The target was a thioesterase from Acidimicrobiales.

Target sequence: MAHHAQVRIRYGEVDPQGVVFNAHYLAYIDDVFDNWLRELTPRLEDLGWEIMLKAAFIEWHGPAGVGDVLDVTVEVVRWGTTSLDVEFDLSVGDRQVMTAKVTYVGVTIGEHRPIPPPDEVRAHLSA

Starting minibinder sequence: MRKKLVIKPPDALDEDDDGEDYDPSRELAVVFPDDFTEEEREQMREALRELARRHGFRGFRMED

Predicted starting complex, target first:
């Protein structure tokens, strides 16, 4: 069920004290989830389906900095008809850094009309 | 100290949300953590604009 990834912190992502600016975490979780989806197919758009952000609840528990590698755990925790809730946990070793619950909605390409996920997407994210 | 960021539709988010009422023409409301500095707020605004551009939704309404 849970997907695992790693993110290496880069110098451009930190403040003068070597601490990651909190804004970069939005990109980290967005990239991790997108990469997970594209493990199914690199041309996700060919399925006639794409995700949109509807809600996010994000909490930072402590900093990470230059030289750290973030261990990311991602899991779909709820399936709606056209939506899904995805939980993210980002840590450095045993130290929790950030948690998030994001609600995405699947939509048609171009028209952005809510639609249920293709069966293969649901199976992939549920494996 | 509370470092929480909340992004949601302007109306209350329903726990039983199925996504069928999603409206990409509406902005999402953003509540910044109470202890963000102005620098952190500005960096987060920029990141949120980029996220909106990437995903194609209308944007965010910031609470100041």
């Amino acid at each position: 069920m849970a997907h695992h990834a790693q993110v290496r912190i880069r110098y451009g992502e930190v403040d003068p004290q070597g601490v990651v600016f909190n804004a970069h975490y939005l990109a980290y979780i967005d990239d991790v989830f997108d990469n997970w989806l594209r493990e199914l197919t690199p041309r996700l758009e060919d399925l006639g389906w794409e995700i949109m952000l509807k809600a996010a609840f994000i909490e930072w528990h402590g900093p990470a900095g230059v030289g750290d590698v973030l261990d990311v755990t991602v899991e779909v925790v709820r399936w709606g008809t056209t939506s899904l809730d995805v939980e993210f946990d980002l840590s450095v070793g045993d130290r929790q850094v950030m948690t998030a619950k994001v609600t995405y909605v699947g939509v048609t390409i171009g028209e952005h009309r809510p639609i249920p996920p293709p069966d293969e997407v649901r199976a992939h994210l549920s494996a | 100290m509370r470092k929480k960021l909340v992004i949601k539709p302007p109306d209350a988010l329903d726990e039983d949300d199925d996504g069928e009422d999603y409206d990409p023409s509406r902005e999402l409301a953003v509540v910044f953590p109470d202890d963000f500095t102005e620098e952190e707020r500005e960096q987060m605004r920029e990141a949120l604009r980029e996220l909106a551009r990437r995903h194609g939704f209308r944007g965010f309404r910031m609470e100041d």

All structures, and all judgments of whether a substitution strengthened, weakened or preserved binding, were computed rather than measured.

In the first trial, the L28→E substitution reduced predicted affinity for the target. L28, in the binder's second strand, had rested against target L53 and K54, whereas glutamate only grazed them. The site appeared to need nonpolar contact more than a negative charge near the lysine. The starting design remained the running best.

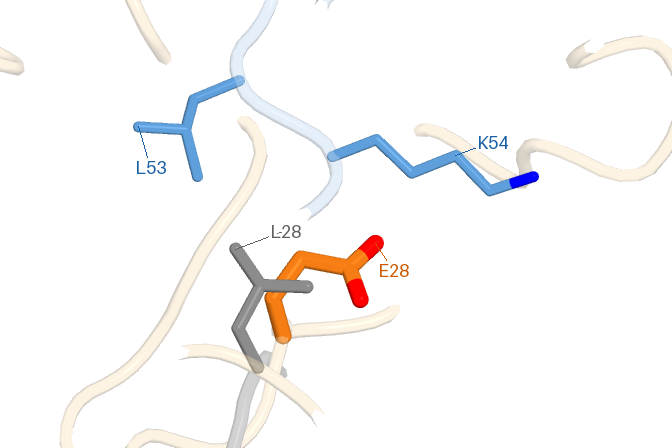
L28→E beside target L53 and K54, with the old side chain in gray, the new one in orange and target residues in blue. Dashes in these pictures mark polar contacts in a single prediction; the text follows the consensus of the predictions, so the two can differ.

For predicted binding to the target, L28→F was detrimental. Phenylalanine kept the contacts with target L53 and K54, but binder Y22 lost target K54, and binder L51 shifted from target D30 to L53. Hydrophobicity alone seemed insufficient, perhaps because the larger ring disturbed its neighbors. Leucine was retained.

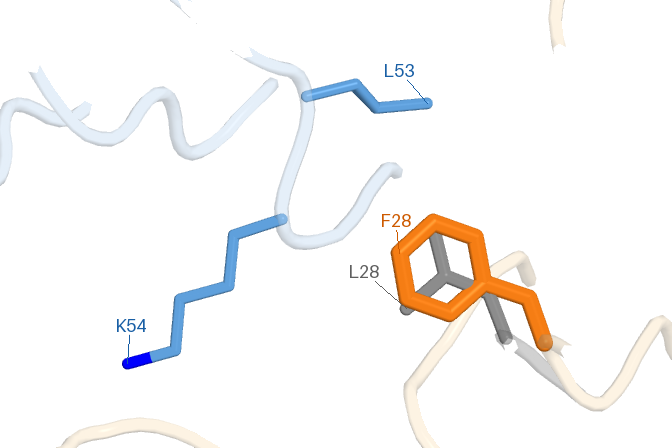
L28→F beside target L53 and K54.

P33→L, within a binder loop, favored binding in the prediction. Proline had made no steady target contact, and leucine only brushed target F57. Elsewhere, binder K4 gained contact with that phenylalanine and binder Y22 hydrogen-bonded to the backbone of target L53, while binder D21 lost its salt bridge to target K54. The benefit may have been indirect, arising from a less constrained loop. This variant became the running best.

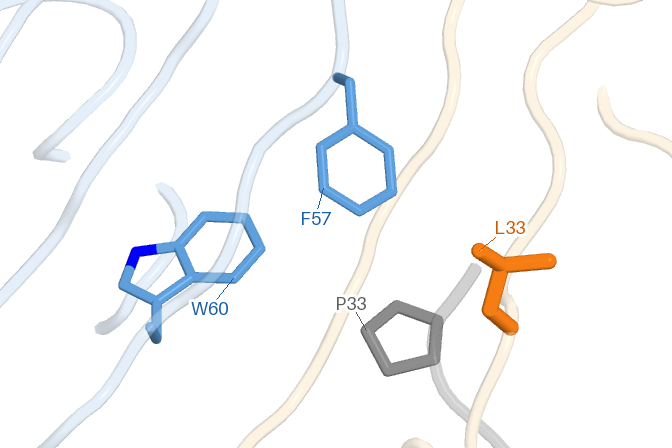
P33→L with target F57 and W60.

Modelled binding strength for the L51→F variant seemed lower than for the running best. On the binder helix, leucine had lain against target D30; phenylalanine kept that contact and also reached target L53. Binder L28 meanwhile lost contact with target K54, which may have outweighed the gain. The substitution was set aside.

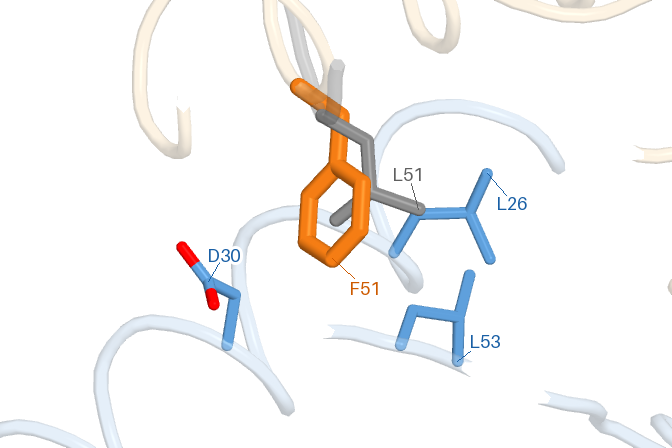
L51→F with target L26, D30 and L53.

The L48→F substitution was roughly neutral with respect to predicted affinity and was not kept. Either side chain at this helix position contacted target L26. With the ring present, binder M44 lost target L26 and binder F57 lost target L53, suggesting that the added bulk displaced neighbors without extending the interface.

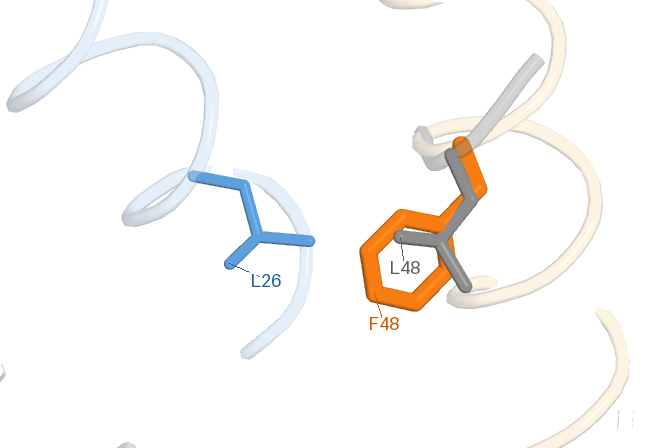
L48→F beside target L26.

For computed binding to the target, F57→M was beneficial. In the loop after the binder helix, both residues contacted target M52 and L53, but flexible methionine may have fitted this nonpolar patch more easily. Binder P24 also moved from target H112 to V107 and P114, while binder Y22 lost its contact with target M52 and its hydrogen bond to target L53. The substitution joined L33 in the running best.

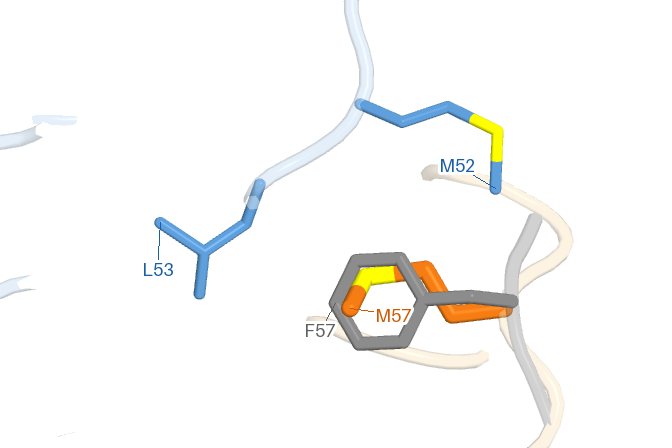
Binder F57→M beside target M52 and L53.

E15→Q, within the binder's long loop, had an essentially neutral influence on predicted binding. Glutamate had leaned against target K54, whereas glutamine made no lasting target contact. Neither that contact nor the negative charge appeared to contribute much, and the running best was unchanged.

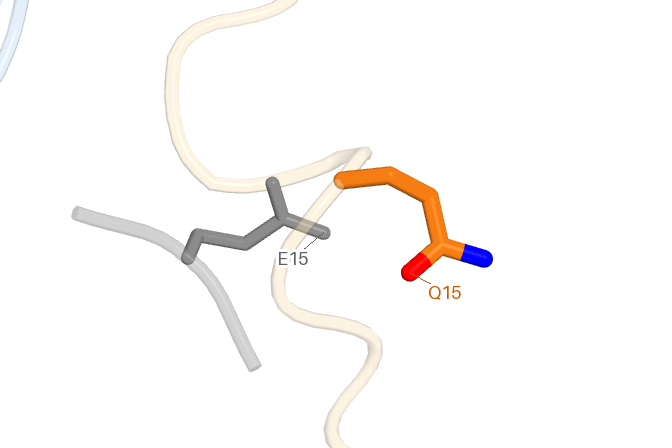
E15→Q, with the old binder laid onto the new pose and no target residue close enough to be drawn.

Predicted binding strength for the K3→Q variant seemed level with the running best. This position in the binder's first strand formed a backbone hydrogen bond with target W60 in both designs. Glutamine added a hydrogen bond to target N22 without evident benefit, possibly because it merely replaced bonds to water. Lysine was retained.

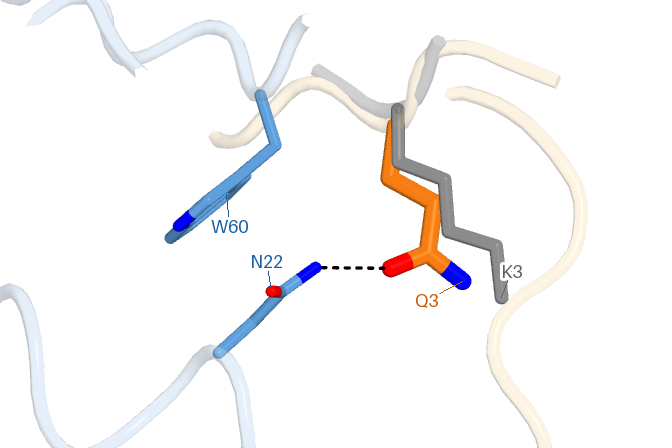
K3→Q with target N22 and W60.

The double substitution M44→W/L51→F enhanced predicted affinity. On the binder helix, tryptophan preserved methionine's contacts with target N22, A23, L26 and W60 and added a hydrogen bond to N22. Phenylalanine extended the reach of position 51 from target D30 to L26 and L53, while binder L48 lost contact with target L26. The two rings plausibly covered the target's helical surface more fully. L51→F alone had been unfavorable in an earlier background, but M44→W was never tested alone, so its own effect could not be separated from cooperation between the pair. Both were carried forward.

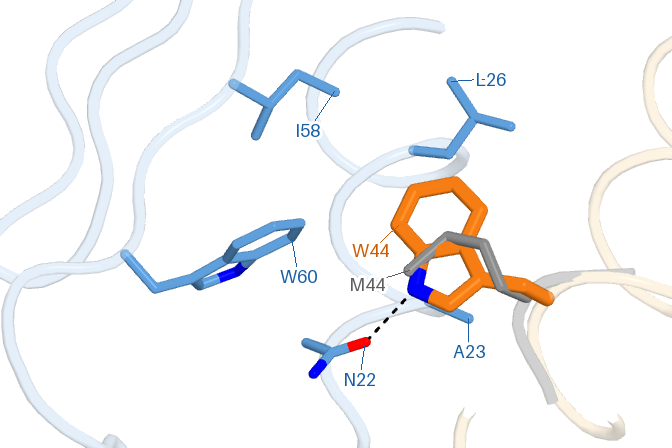
M44→W among target N22, A23, L26, I58 and W60.

For predicted binding to the target, the reversion M57→F was strongly detrimental. Methionine by now lay only loosely against target M52 and L53. Phenylalanine engaged L53 more firmly, but binder I7 and L28 both lost that residue, and L28 also lost target K54. A ring here seemed to crowd out more useful contacts, in keeping with the earlier preference for methionine, which stayed.

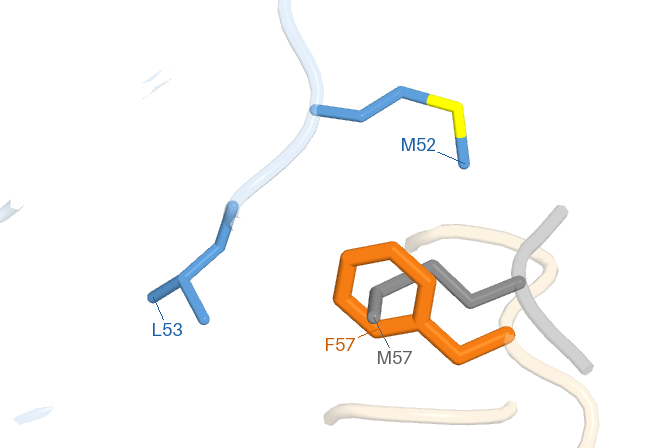
M57→F beside target M52 and L53.

E27→P, just before the binder's second strand, disfavored modelled binding and was discarded. Neither residue had a steady contact with the target. Nevertheless, binder I7 lost target L53, and neighboring binder L28 lost target L53 and K54. Proline's restricted backbone may have moved the start of the strand out of position.

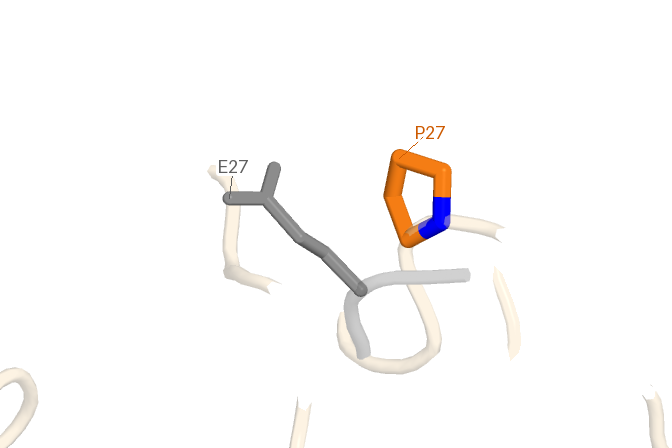
E27→P, with no target residue near enough to be drawn.

Computed binding strength for the F36→V/G59→R variant seemed far lower than for the running best. Binder F36 had reached from a loop to target N22 and W60, and the shorter valine held neither. Binder E40 and W44 also lost their hydrogen bonds to target N22. Loop position 59 made no steady target contact as glycine or arginine. The losses around N22 offered a likely explanation, although an effect of replacing glycine could not be excluded. Neither substitution was kept.

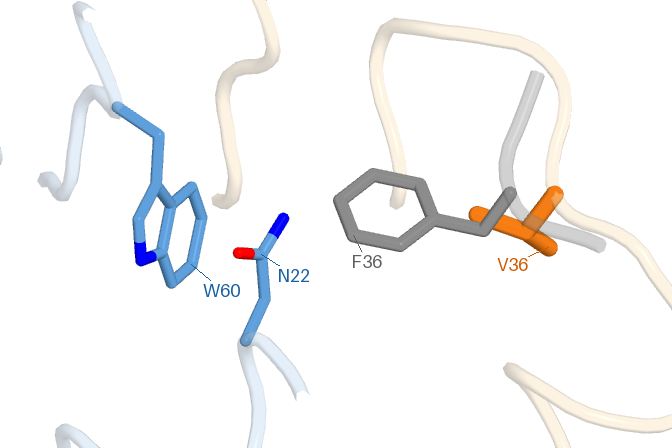
F36→V with target N22 and W60.

The double substitution D17→I/E20→Y was about neutral with respect to predicted affinity. In the long binder loop, isoleucine exchanged the salt bridge to target K54 for a backbone hydrogen bond and spread onto target A55, F57 and T103. Position 20 gave up glancing contacts with target T81, T82 and P114 for a backbone hydrogen bond to K54. Binder Y22 lost target M52 and V105, so gains and losses may have cancelled. The pair was not adopted.

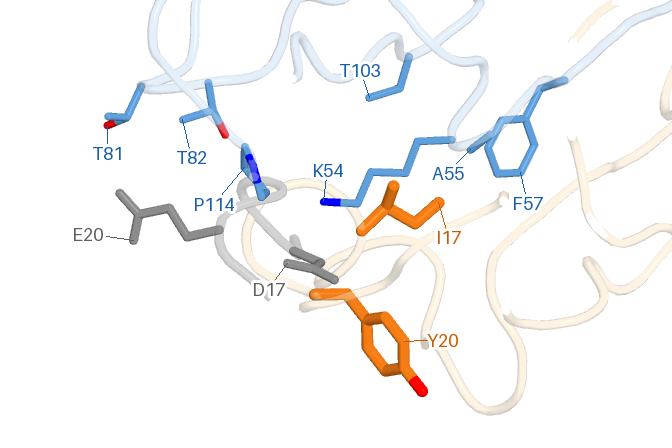
D17→I/E20→Y with target K54, A55, F57, T81, T82, T103 and P114.

For modelled binding to the target, K3→Y was highly detrimental. Tyrosine preserved the backbone pairing with target W60, lay against target N22 and W60, and hydrogen-bonded to N22. Binder F36, however, lost both of those residues, suggesting that the new ring competed for a surface that was already well occupied. The running best was unchanged.

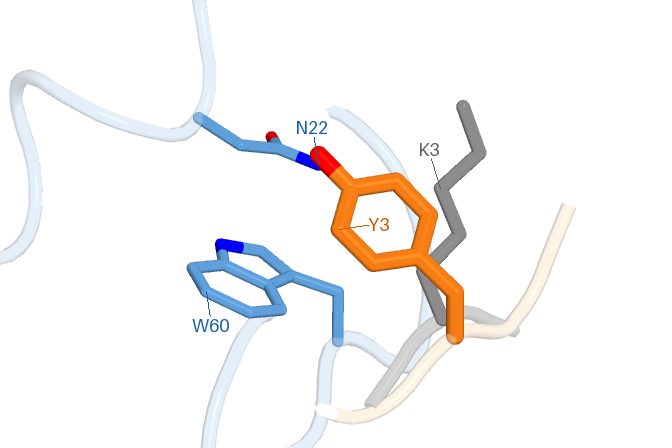
K3→Y beside target N22 and W60.

D17→K, within the long binder loop, had a broadly neutral influence on predicted binding and was not carried forward. Aspartate had formed a salt bridge with target K54, which the new lysine scarcely reached. Together with the isoleucine variant, this tolerance of charge reversal implied that the salt bridge was dispensable.

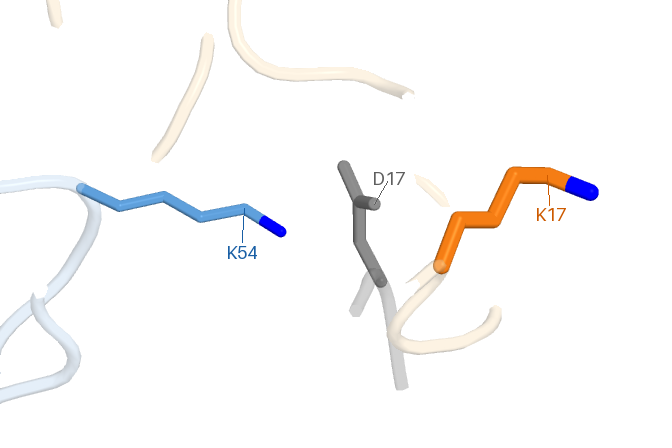
D17→K beside target K54.

Predicted binding strength for the E40→P variant seemed much lower than for the running best. Glutamate, early in the binder helix, had hydrogen-bonded to target N22; proline instead contacted target F21. Binder E39 gained a hydrogen bond to the N22 backbone, but binder F36 lost its contact with N22. The missing glutamate bond, a distortion of the helix or both may have been responsible. Glutamate was retained.

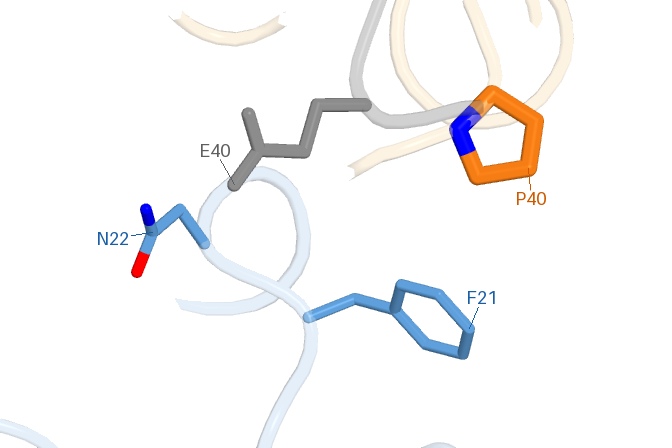
E40→P with target F21 and N22.

The I7→F substitution greatly reduced predicted affinity and was rejected. In the first binder strand, isoleucine had fitted against target L53 and A56. Phenylalanine kept the contact and backbone hydrogen bond with A56 but left L53 for target L26 and I58. Binder L28 again lost target L53 and K54, and although binder M57 gained contact with L53, the ring appeared too large to preserve the local fit.

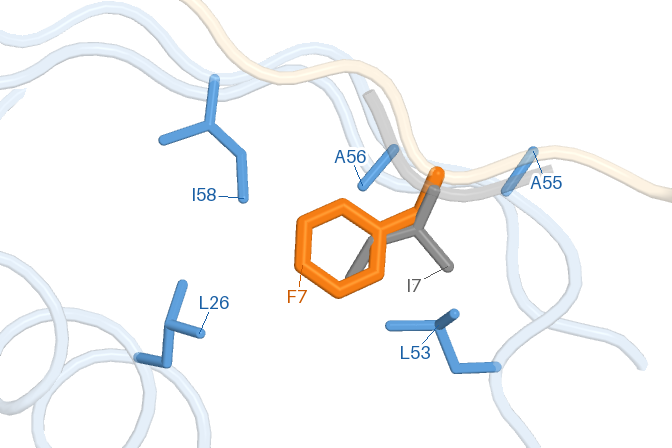
I7→F among target L26, L53, A55, A56 and I58.

For computed binding to the target, Y22→F was approximately neutral. Both rings extended from the long binder loop to target M52, K54, V105, V107 and P114. The hydroxyl therefore seemed unnecessary on this largely nonpolar surface. The running best kept tyrosine.

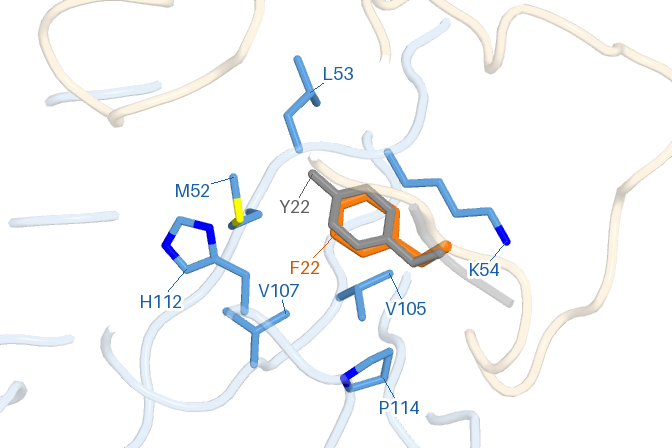
Y22→F with target M52, L53, K54, V105, V107, H112 and P114.

K3→E, within the binder's first strand, strongly disfavored predicted binding and was not kept. Like glutamine, glutamate maintained the backbone bond to target W60 and added a hydrogen bond to target N22. Here, however, binder F36 lost both target residues and binder E40 lost its bond to N22, possibly through repulsion between the glutamates. Loss of the F36 contacts distinguished both unfavorable substitutions at position 3 from the neutral one.

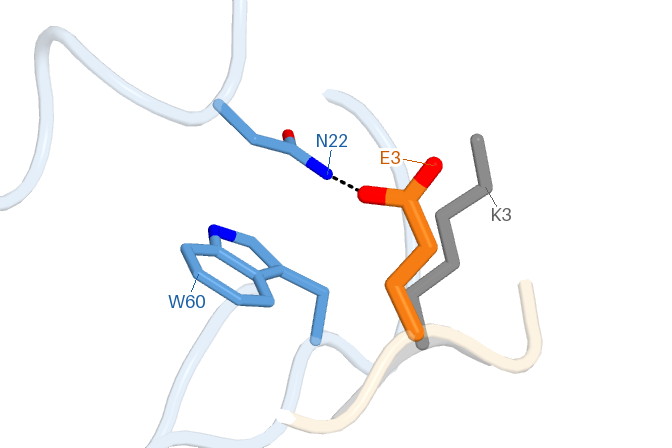
K3→E beside target N22 and W60.

The best design overall carried P33→L/M44→W/L51→F/F57→M and was predicted to bind far better than the starting design.

Final sequence: MRKKLVIKPPDALDEDDDGEDYDPSRELAVVFLDDFTEEEREQWREALREFARRHGMRGFRMED

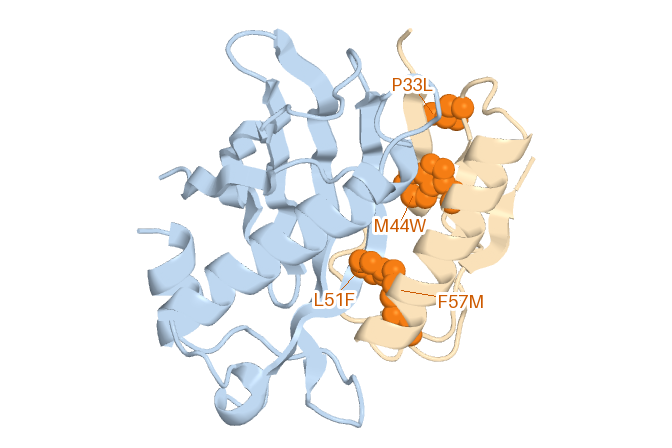
The final complex, with the target in pale blue, the binder in pale orange and side chains that differ from the start as orange spheres.

The predictions favored a binder whose first strand paired, through the backbones of positions 3, 5 and 7, with target W60, I58 and A56. Around target L53, they favored nonpolar side chains without rings: binder I7, L28 and M57, each of which did better than phenylalanine. Aromatic residues suited binder helix positions 44 and 51 when introduced together, covering target N22, A23, L26, D30, L53 and W60. Binder R54 and H55, which were never varied, met target D30, and R54 also bridged to target D31. Around target N22, the preferred arrangement combined an aromatic binder F36 with hydrogen bonds from binder E40 and W44. Either tyrosine or phenylalanine served at binder position 22, and leucine was preferred to proline at position 33.

The predictions argued against glutamate at binder position 28, tyrosine or glutamate at position 3, and proline at positions 27 and 40, whereas the charges at positions 15 and 17 mattered little. New contacts generally brought no predicted benefit when they came at the expense of those made by binder L28 or F36.